A glycine lies exposed on a helix, next to a tyrosine, at the site that a nanobody approaches on the DUF1176 domain-containing protein from Aurantimonadaceae. The target sequence may represent just one domain of this protein. Every structure and every effect on binding described here comes from computation, not from experiment.

Target sequence: MTIRRSVFLTLAALAPLALQALPARAIDQTLPSAEEPAAEDDYMDDRSTPEQLVRSLYNAINRHEYLRAWSYFSEDSGRPDFETFAKGYETTGGVRLKLGEPTSDGAAGSIYTSVPTVIEATGTDGAVRVFTGCYVTRFVQPANQATPPFVPLQIDKSTLRPARTKFDETSGDCPAGGE

Starting nanobody: EVQLLESGGGLVQAGDSLRLSCAASGRTYSINVVGWFRQAPGKEREFVAAIYWSGDDTYYADSVKGRFTISRDNAKNTVYLQMNSLKPEDTAIYYCAAQVLVFGFLHPEPELFLYWGQGTQVTVSS

The predicted pose of the binder on its target:
């Protein structure tokens, strides 16, 4: 009459195996689950004013929407082809924008608006540069456009140069040359 | 659109100076950067120097820094490359080129320059 005491040894083998299944969950908690907030700008496509057009340009650049950015320039602006334009921004990590008080003049059935502009470009390597200058927009009155293609409010010219001062201390500069 | 015309190339002795000119015409108000590139026999085209069209910021390749000076005359729509202390290694065809947009940072890649001149030969004999 042997015997049944040998069966009780099976209970000790179950506890160690359950614990080793859980370490994978602890490793998941050490993974970067929370994205660093590189808050992307909300989509903005606003051609209603010269200032909003320039803001929409840099909104597109900051969102990496280079076809939309390219589309804001007129063919007469001297913009390169799209592929060249997009390549020109491949080392740009982000751009801060500051606009000054615009001025407008009429010429040859268009309204030209000069928008004083400051940008701070941050490279993908973290380098920072400040640029100052001007965007000029052209508005061909939509009511006077009777034949395709429709010409929207567009950037006609850009003149930017490195600033000597920090972004917060820099003002945009529109030369009087277009007048 | 934009036309670029180089001049001032030639044959010189090592240690001499030479000034290249790049005259821009057409829609020059659309230019943001003018640069110089060079191509030596059997080599790829390389960046030499650049200047912003508006303002005075300049950039140089390490091989020419301290010897070459880029400058601009706004009244003439002309960019100059003053080349001092010339070496046989400076022998190349020199090209003027223009970027239309400021891309935040200067990109010395030839593909990003939309307009090109025909080139001017510089030969430096020892």
């Amino acid at each position: 009459m042997t015997i049944r005491r040998s069966v009780f040894l099976t209970l000790a083998a179950l506890a160690p195996l359950a614990l080793q299944a859980l370490p994978a969950r602890a490793i998941d908690q050490t993974l970067p689950s929370a994205e660093e907030p590189a808050a992307e700008d909300d989509y903005m496509d606003d051609r209603s004013t010269p200032e909003q057009l320039v803001r929409s340009l840099y909104n597109a650049i900051n969102r990496h929407e280079y076809l939309r950015a390219w589309s804001y320039f007129s063919e007469d602006s001297g913009r390169p082809d799209f592929e060249t334009f997009a390549k020109g921004y491949e080392t740009t990590g982000g751009v801060r924008l500051k606009l000054g008080e615009p001025t407008s003049d009429g010429a040859a059935g268009s309204i030209y608006t000069s928008v004083p502009t400051v940008i701070e470009a941050t490279g993908t390597d973290g380098a920072v540069r400040v640029f100052t200058g001007c965007y000029v927009t052209r508005f061909v009155q939509p009511a006077n456009q009777a034949t395709p293609p429709f010409v929207p409010l567009q950037i006609d010219k850009s003149t930017l140069r490195p600033a000597r001062t920090k972004f917060d201390e820099t003002s945009g500069d529109c030369p009087a040359g277009g007048e | 659109e934009v036309q670029l015309l180089e001049s001032g190339g030639g044959l010189v002795q090592a240690g001499d100076s030479l000034r290249l000119s790049c005259a821009a015409s057409g829609r020059t108000y659309s230019i943001n950067v003018v640069g110089w590139f060079r191509q030596a026999p059997g080599k790829e085209r390389e960046f030499v120097a650049a200047i912003y069209w508006s303002g005075d910021d300049t950039y140089y390749a390490d091989s020419v820094k301290g010897r070459f000076t880029i400058s601009r005359d706004n009244a003439k729509n002309t960019v100059y490359l003053q080349m001092n202390s010339l070496k046989p290694e400076d022998t190349a065809i020199y090209y003027c080129a223009a970027q239309v947009l400021v891309f935040g940072f200067l990109h010395p890649e030839p593909e990003l320059f939309l307009y090109w001149g025909q080139g001017t030969q510089v030969t430096v004999s020892s």

Numbering runs sequentially along each chain, without an antibody scheme, and all mutations are in the binder. At the start, the binder's CDR3 loop lies between the target's helix, which carries Gly88 and Tyr89, and strands bearing Ala121, Phe131 and Leu160. CDR1 and CDR2 meet the target's stretch from Lys157 to Pro162.

## Candidate 1: Y29S/L101M

In CDR1, Tyr29 leans on the target's Lys157. In CDR3, Leu101 sits against the target's Phe73, Pro80 and Phe85. With both replaced, computed binding goes up, and this becomes the best design so far.

Ser29 makes a backbone hydrogen bond with Lys157, while Met101 keeps both phenylalanines and trades Pro80 for Tyr89. A flexible methionine may settle well among aromatic rings, but either mutation could account for the gain.

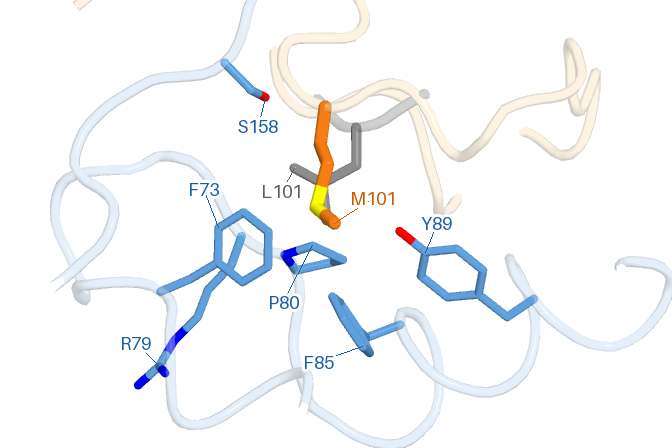
L101M among the target's Phe73, Pro80, Phe85 and Tyr89, with the old side chain in gray, the new one in orange and target residues in blue. In every panel, a dashed line is a polar contact in that particular model; the text counts only contacts that most of the models share.

## Candidate 2: F103G

The binder's Phe103 covers the target's Pro80, Phe85, Gly88 and Tyr89. The predicted effect of removing its side chain is strongly negative, and the mutation is dropped.

The complex can no longer be modelled with confidence. A glycine in a helix leaves a flat patch that suits an aromatic ring, so the likely cost is uncovering that patch, perhaps along with loosening the loop.

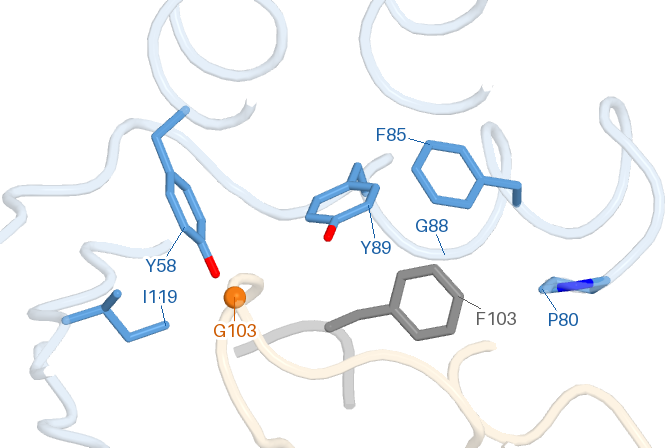
F103G beside the target's Pro80, Phe85, Gly88 and Tyr89.

## Candidate 3: D57S/G104I

Asp57 in CDR2 rests on the target's Pro162, and Gly104 in CDR3 only grazes the target's Ile119, Ala121 and Phe131. This candidate is expected to be a weaker binder and is set aside.

No reliable binding arrangement emerges, so there are no new contacts to interpret. Isoleucine might crowd the loop, or the aspartate might be missed.

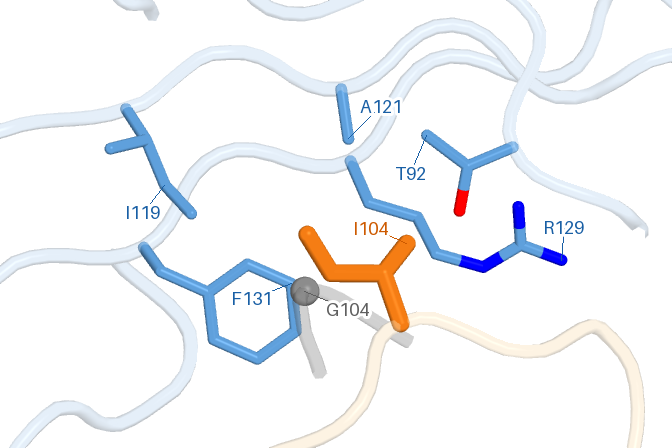
G104I near the target's Ile119, Ala121 and Phe131.

## Candidate 4: G104P

Here Gly104, with its faint contacts to the target's Ile119, Ala121 and Phe131, changes alone. The modelled interface improves, and the proline is carried forward.

Pro104 nestles against the target's Tyr89 and Ala121 and is credited with a backbone hydrogen bond to Arg129. Its binder neighbor Phe105 gains the target's Thr92. Proline probably supplies a compact nonpolar surface between helix and strand while restricting the loop's flexibility.

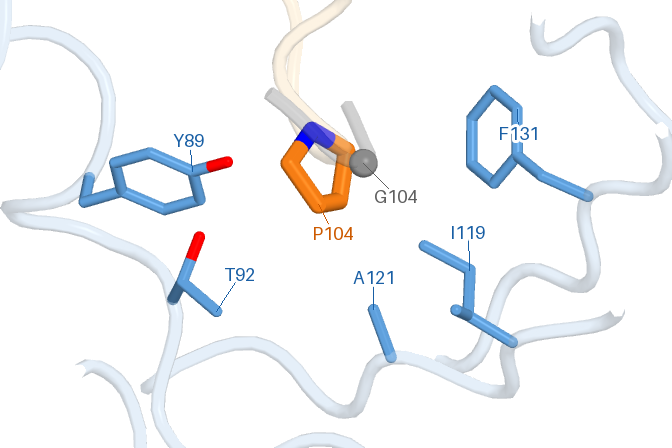
G104P amid the target's Tyr89, Thr92, Ala121 and Phe131.

## Candidate 5: F103A/P104V

The binder's Phe103 lies over the target's Phe85, Gly88 and Tyr89, and Pro104 meets Tyr89, Ala121 and Arg129. Replacing the two is computed to be unfavorable, so both stay.

Ala103 just brushes Gly88, and Val104 contacts the target's Phe131 instead of the proline's partners. The binder's Asn32 also loses its hydrogen bond to the backbone of the target's Ser158. New contacts from the binder's Glu111 and Leu114 apparently cannot offset the loss of the two rings.

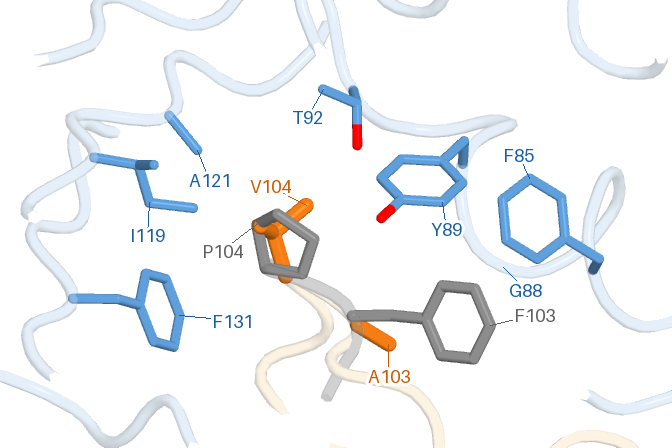
F103A/P104V with the target's Phe85, Gly88, Tyr89, Ala121 and Phe131.

## Candidate 6: Y59H

Tyr59 in CDR2 has only a glancing contact with the target's Arg129. With histidine there, computed binding goes down, and the tyrosine is retained.

His59 finds no lasting partner. Elsewhere, the binder's Pro104 gains the target's Phe131, while Asn32 loses its hydrogen bond to the backbone of the target's Leu160. The effect may be indirect, since the local contacts do little to explain it.

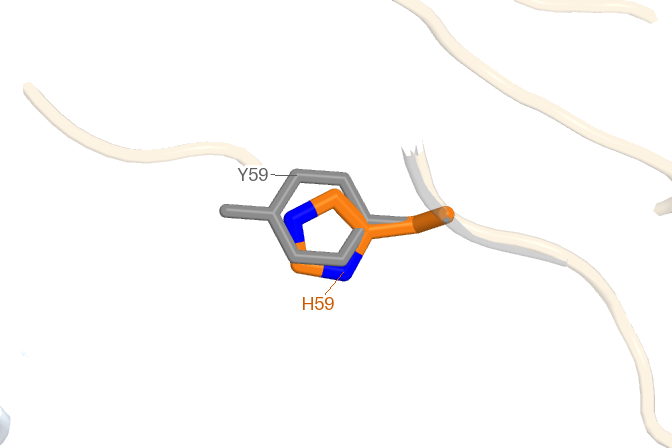
Y59H, with the old binder overlaid on the new pose and no target residue near enough to draw.

## Candidate 7: S29Y/M101L

This pair restores two starting residues. In the best design so far, Ser29 touches the target's Glu179, and Met101 contacts the target's Phe73, Arg79, Pro80 and Phe85. Predicted binding is essentially unchanged, so serine and methionine remain.

Tyr29 returns to the target's Lys157, and Leu101 has the same four partners as methionine. The earlier advantage of the pair is not evident with Pro104 present, which suggests that a mutation's value depends on its surroundings.

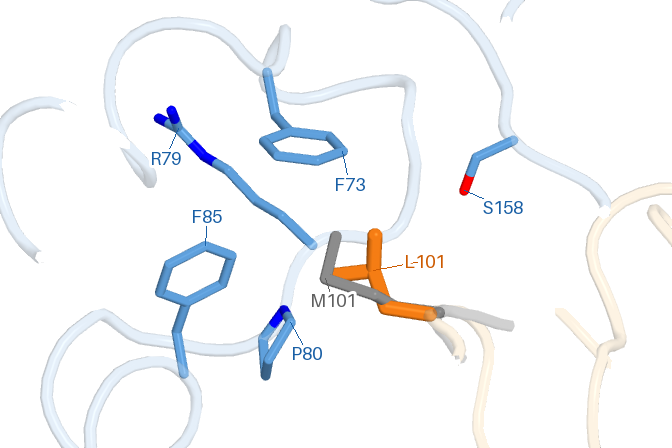
M101L against the target's Phe73, Arg79, Pro80 and Phe85.

## Candidate 8: F103L

Leucine takes the place of the binder's ring over the target's Phe85, Gly88 and Tyr89. The modelled interface deteriorates, and Phe103 stays.

Leu103 holds Gly88 and Tyr89 but misses Phe85. The binder's Val102 gains a backbone hydrogen bond with Tyr89, yet Asn32 loses its bonds to the target's Ser158 and Leu160. Hydrophobicity alone seems insufficient, and a different shape here may shift the whole nanobody.

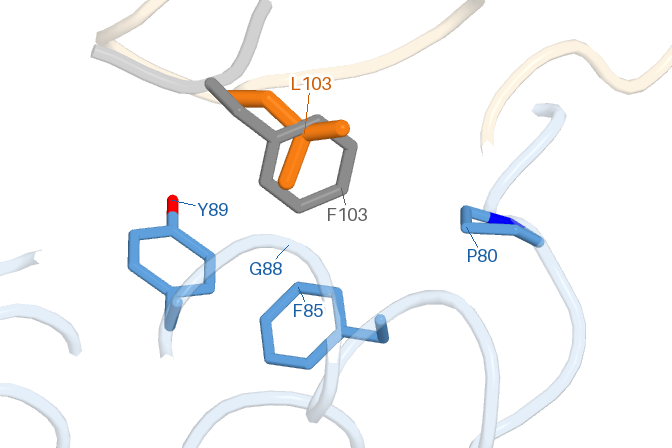
F103L facing the target's Phe85, Gly88 and Tyr89.

## Candidate 9: F103V

The same phenylalanine, spanning the target's Phe85, Gly88 and Tyr89, now becomes valine. The predicted effect is negative, and the mutation is not kept.

Like leucine, Val103 reaches only Gly88 and Tyr89. The binder's Val102 again bonds with Tyr89, and Asn32 lets go of the target's Ser158. A short, branched side chain is probably a poor substitute for a broad, flat ring.

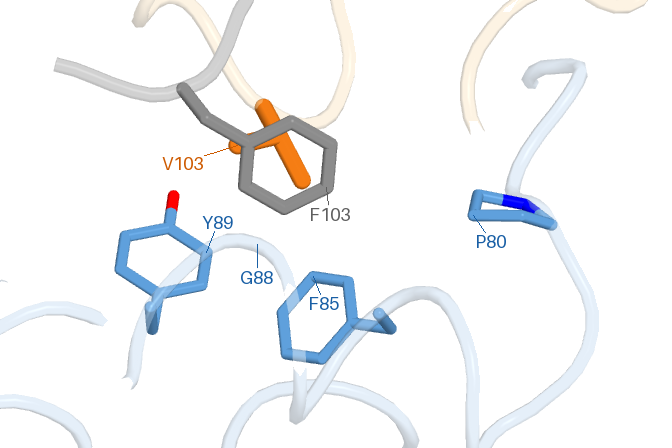
F103V near the target's Phe85, Gly88 and Tyr89.

## Candidate 10: Y52L/F103I

Tyr52 in CDR2 rests against the target's Phe131 and Pro162, while Phe103 covers the target's Phe85, Gly88 and Tyr89. The double mutant is expected to be a much weaker binder and is discarded.

Leu52 makes no stable contact, and Ile103 keeps just Gly88 and Tyr89. The binder's Asn32 loses both hydrogen bonds to the target's backbone, and its Arg27 comes close to the like-charged Lys157 of the target. Removing two aromatic rings plausibly unsettles both sides of the interface, though their shares cannot be separated.

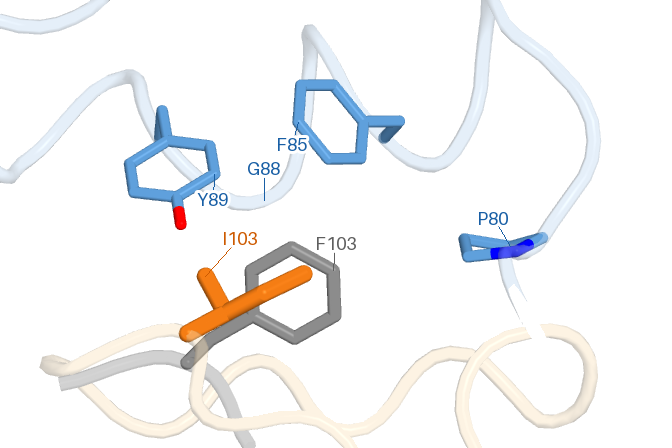
F103I alongside the target's Phe85, Gly88 and Tyr89.

## Candidate 11: V102P

Val102 in CDR3 touches the target's Phe131 and Leu160. With proline in its place, computed binding goes up sharply, giving a new best design so far.

Pro102 contacts the target's Phe73, Tyr135, Ser158 and Leu160. CDR1 engages more fully too: Arg27 hydrogen bonds to the backbone of the target's Asp156, Ser29 bonds to Lys157, and Ser30 leans on that lysine. Some contacts go, including that of the binder's Phe103 with the target's Phe85. The proline likely fits this largely nonpolar hollow and fixes CDR3 in a shape that also seats CDR1 well.

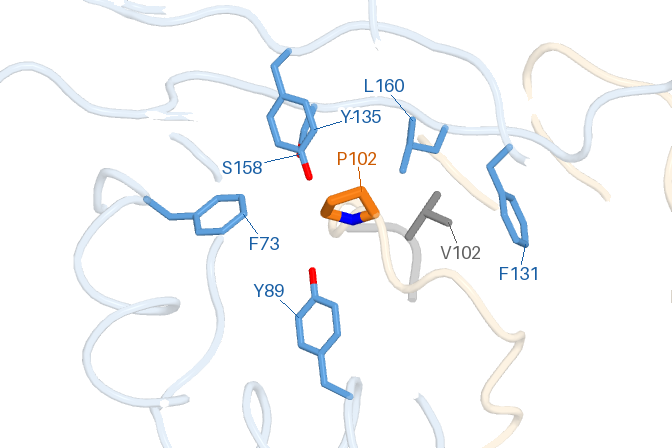
V102P surrounded by the target's Phe73, Phe131, Tyr135, Ser158 and Leu160.

## Candidate 12: S29I/D57S

The binder's Ser29 hydrogen bonds to the target's Lys157, and Asp57 now forms a salt bridge with the target's Arg164 as well as touching Pro162. Changing both is computed to be unfavorable, and neither mutation is adopted.

Ile29 lies against Lys157 without the hydrogen bond, and the binder's Ser30 loses that lysine. Ser57 has no salt bridge and scarcely reaches Pro162. Either lost polar interaction could explain the decline.

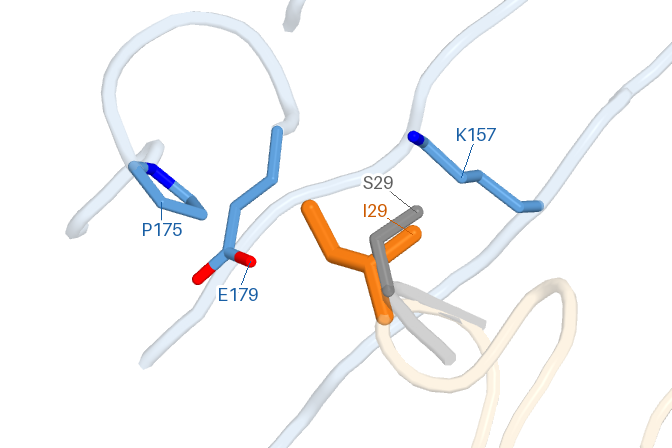
S29I near the target's Lys157, Pro175 and Glu179.

## Candidate 13: H107D/L114Q

His107 in CDR3 contacts and hydrogen bonds to both the target's Thr91 and the backbone of Gly88, while Leu114 touches the target's Gly78. The predicted effect is positive, and both mutations join the best design so far.

Asp107 has no consistent partner, and Gln114 rests on the target's Pro80. The binder's Glu111 and Leu112 both gain the target's Lys87. The loop may have resettled toward this lysine, with the added negative charge perhaps helping, but neither mutation is tested alone.

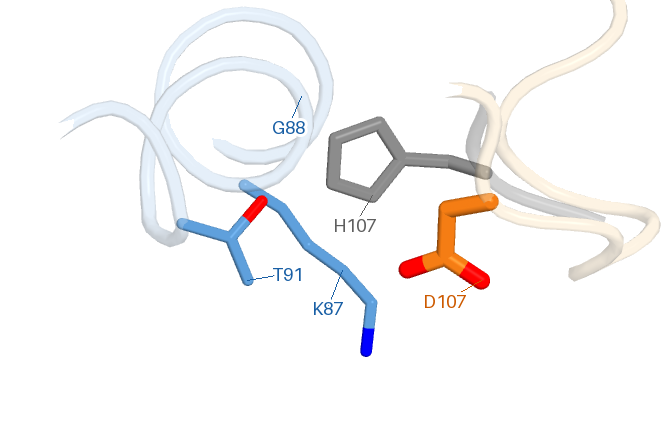
H107D by the target's Lys87, Gly88 and Thr91.

## Candidate 14: Y52H

The binder's Tyr52 now lies against the target's Arg161 and Pro162. Histidine leaves computed binding about level, and tyrosine is kept.

His52 retains Pro162 but not Arg161. A smaller aromatic ring seems enough to cover the proline.

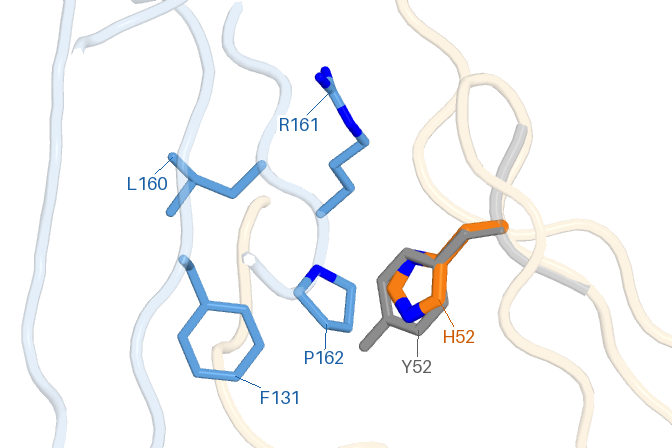
Y52H next to the target's Arg161 and Pro162.

## Candidate 15: S30K/F103M

The binder's Ser30 touches the target's Lys157, and Phe103 lies on the target's Gly88 and Tyr89. The modelled interface deteriorates markedly, so the pair is dropped.

Lys30 forms a salt bridge with the target's Asp156 and hydrogen bonds to the backbones of Asp76 and Asp156, while Met103 keeps the ring's two partners. However, the binder's Arg27 loses its bond to Asp156, and Asn32 its bond to the target's Ser158. The lysine may displace existing interactions, methionine may cover the helix less well, or both.

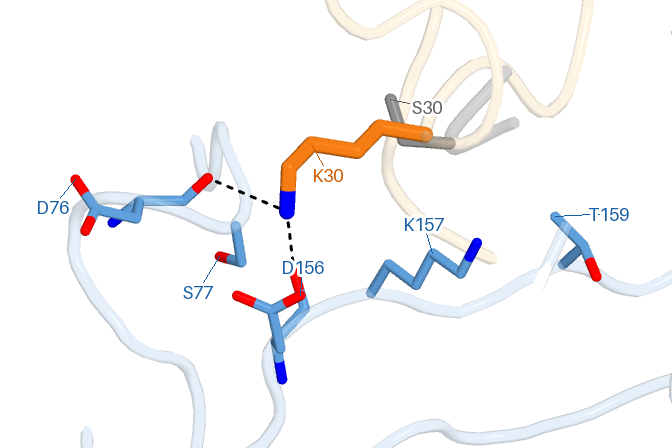
S30K near the target's Asp76, Asp156 and Lys157.

## Candidate 16: D57K/P102Y

The binder's Asp57 touches the target's Pro162 and pairs with Arg164, and Pro102 fits against the target's Phe73, Ser158 and Leu160. This candidate is expected to be a far weaker binder and is not taken forward.

The model finds no dependable placement for the nanobody. Lysine would put a positive charge near Arg164, and tyrosine could overfill the hollow while freeing the loop. Either might be responsible.

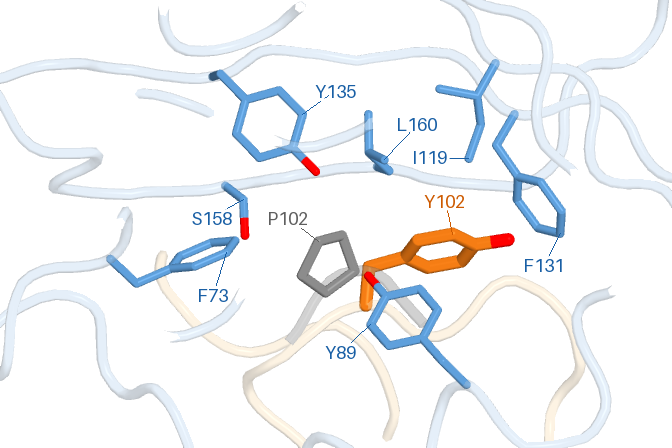
P102Y among the target's Phe73, Tyr135, Ser158 and Leu160.

## The resulting design

The best design overall is candidate 13, carrying Y29S/L101M/V102P/G104P/H107D/L114Q. It is predicted to bind far better than the starting nanobody, and its interface is modelled with confidence.

Final nanobody: EVQLLESGGGLVQAGDSLRLSCAASGRTSSINVVGWFRQAPGKEREFVAAIYWSGDDTYYADSVKGRFTISRDNAKNTVYLQMNSLKPEDTAIYYCAAQVMPFPFLDPEPELFQYWGQGTQVTVSS

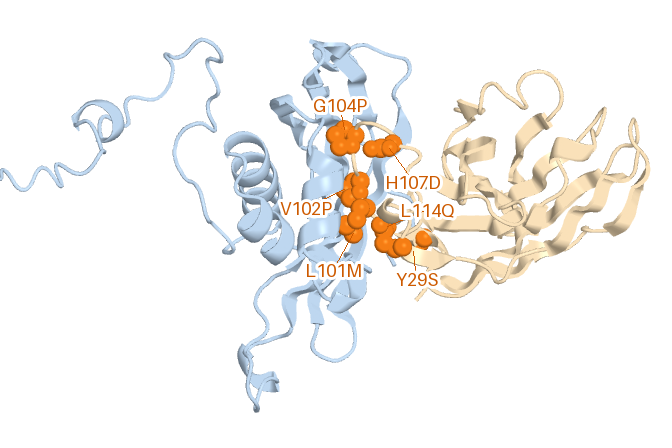
The whole final complex, with the target in pale blue, the binder in pale orange and side chains that differ from the start as orange spheres.

The predictions favor a firm, nonpolar CDR3 at the heart of this interface. They prefer proline at binder position 102, against the target's Phe73, Ser158 and Leu160, and again at 104, between Tyr89 and Ala121. Between the prolines, position 103 does best with phenylalanine over the target's Gly88 and Tyr89. On either side, methionine or leucine at 101 meets the target's Phe73 and Phe85, and Phe105, never varied, covers the strand around Ala121.

Around this core, the favored design has an aromatic ring at 52 on the target's Pro162 and complementary charges: the binder's Arg27, Asp57 and Glu111 pair with the target's Asp156, Arg164 and Lys87, respectively. Its small serines at 29 and 30 meet the target's Lys157, and Asn32 hydrogen bonds to the backbone of the target's Ser158 and Leu160.

The predictions argue most clearly against small or aliphatic residues at 103, and also against histidine at 59. Removing the acid at 57 and putting bulk at 102 or 104 look risky, although these changes appear only in pairs. Changes that cost Asn32 a hydrogen bond also merit caution, as that loss repeatedly accompanies weaker computed binding.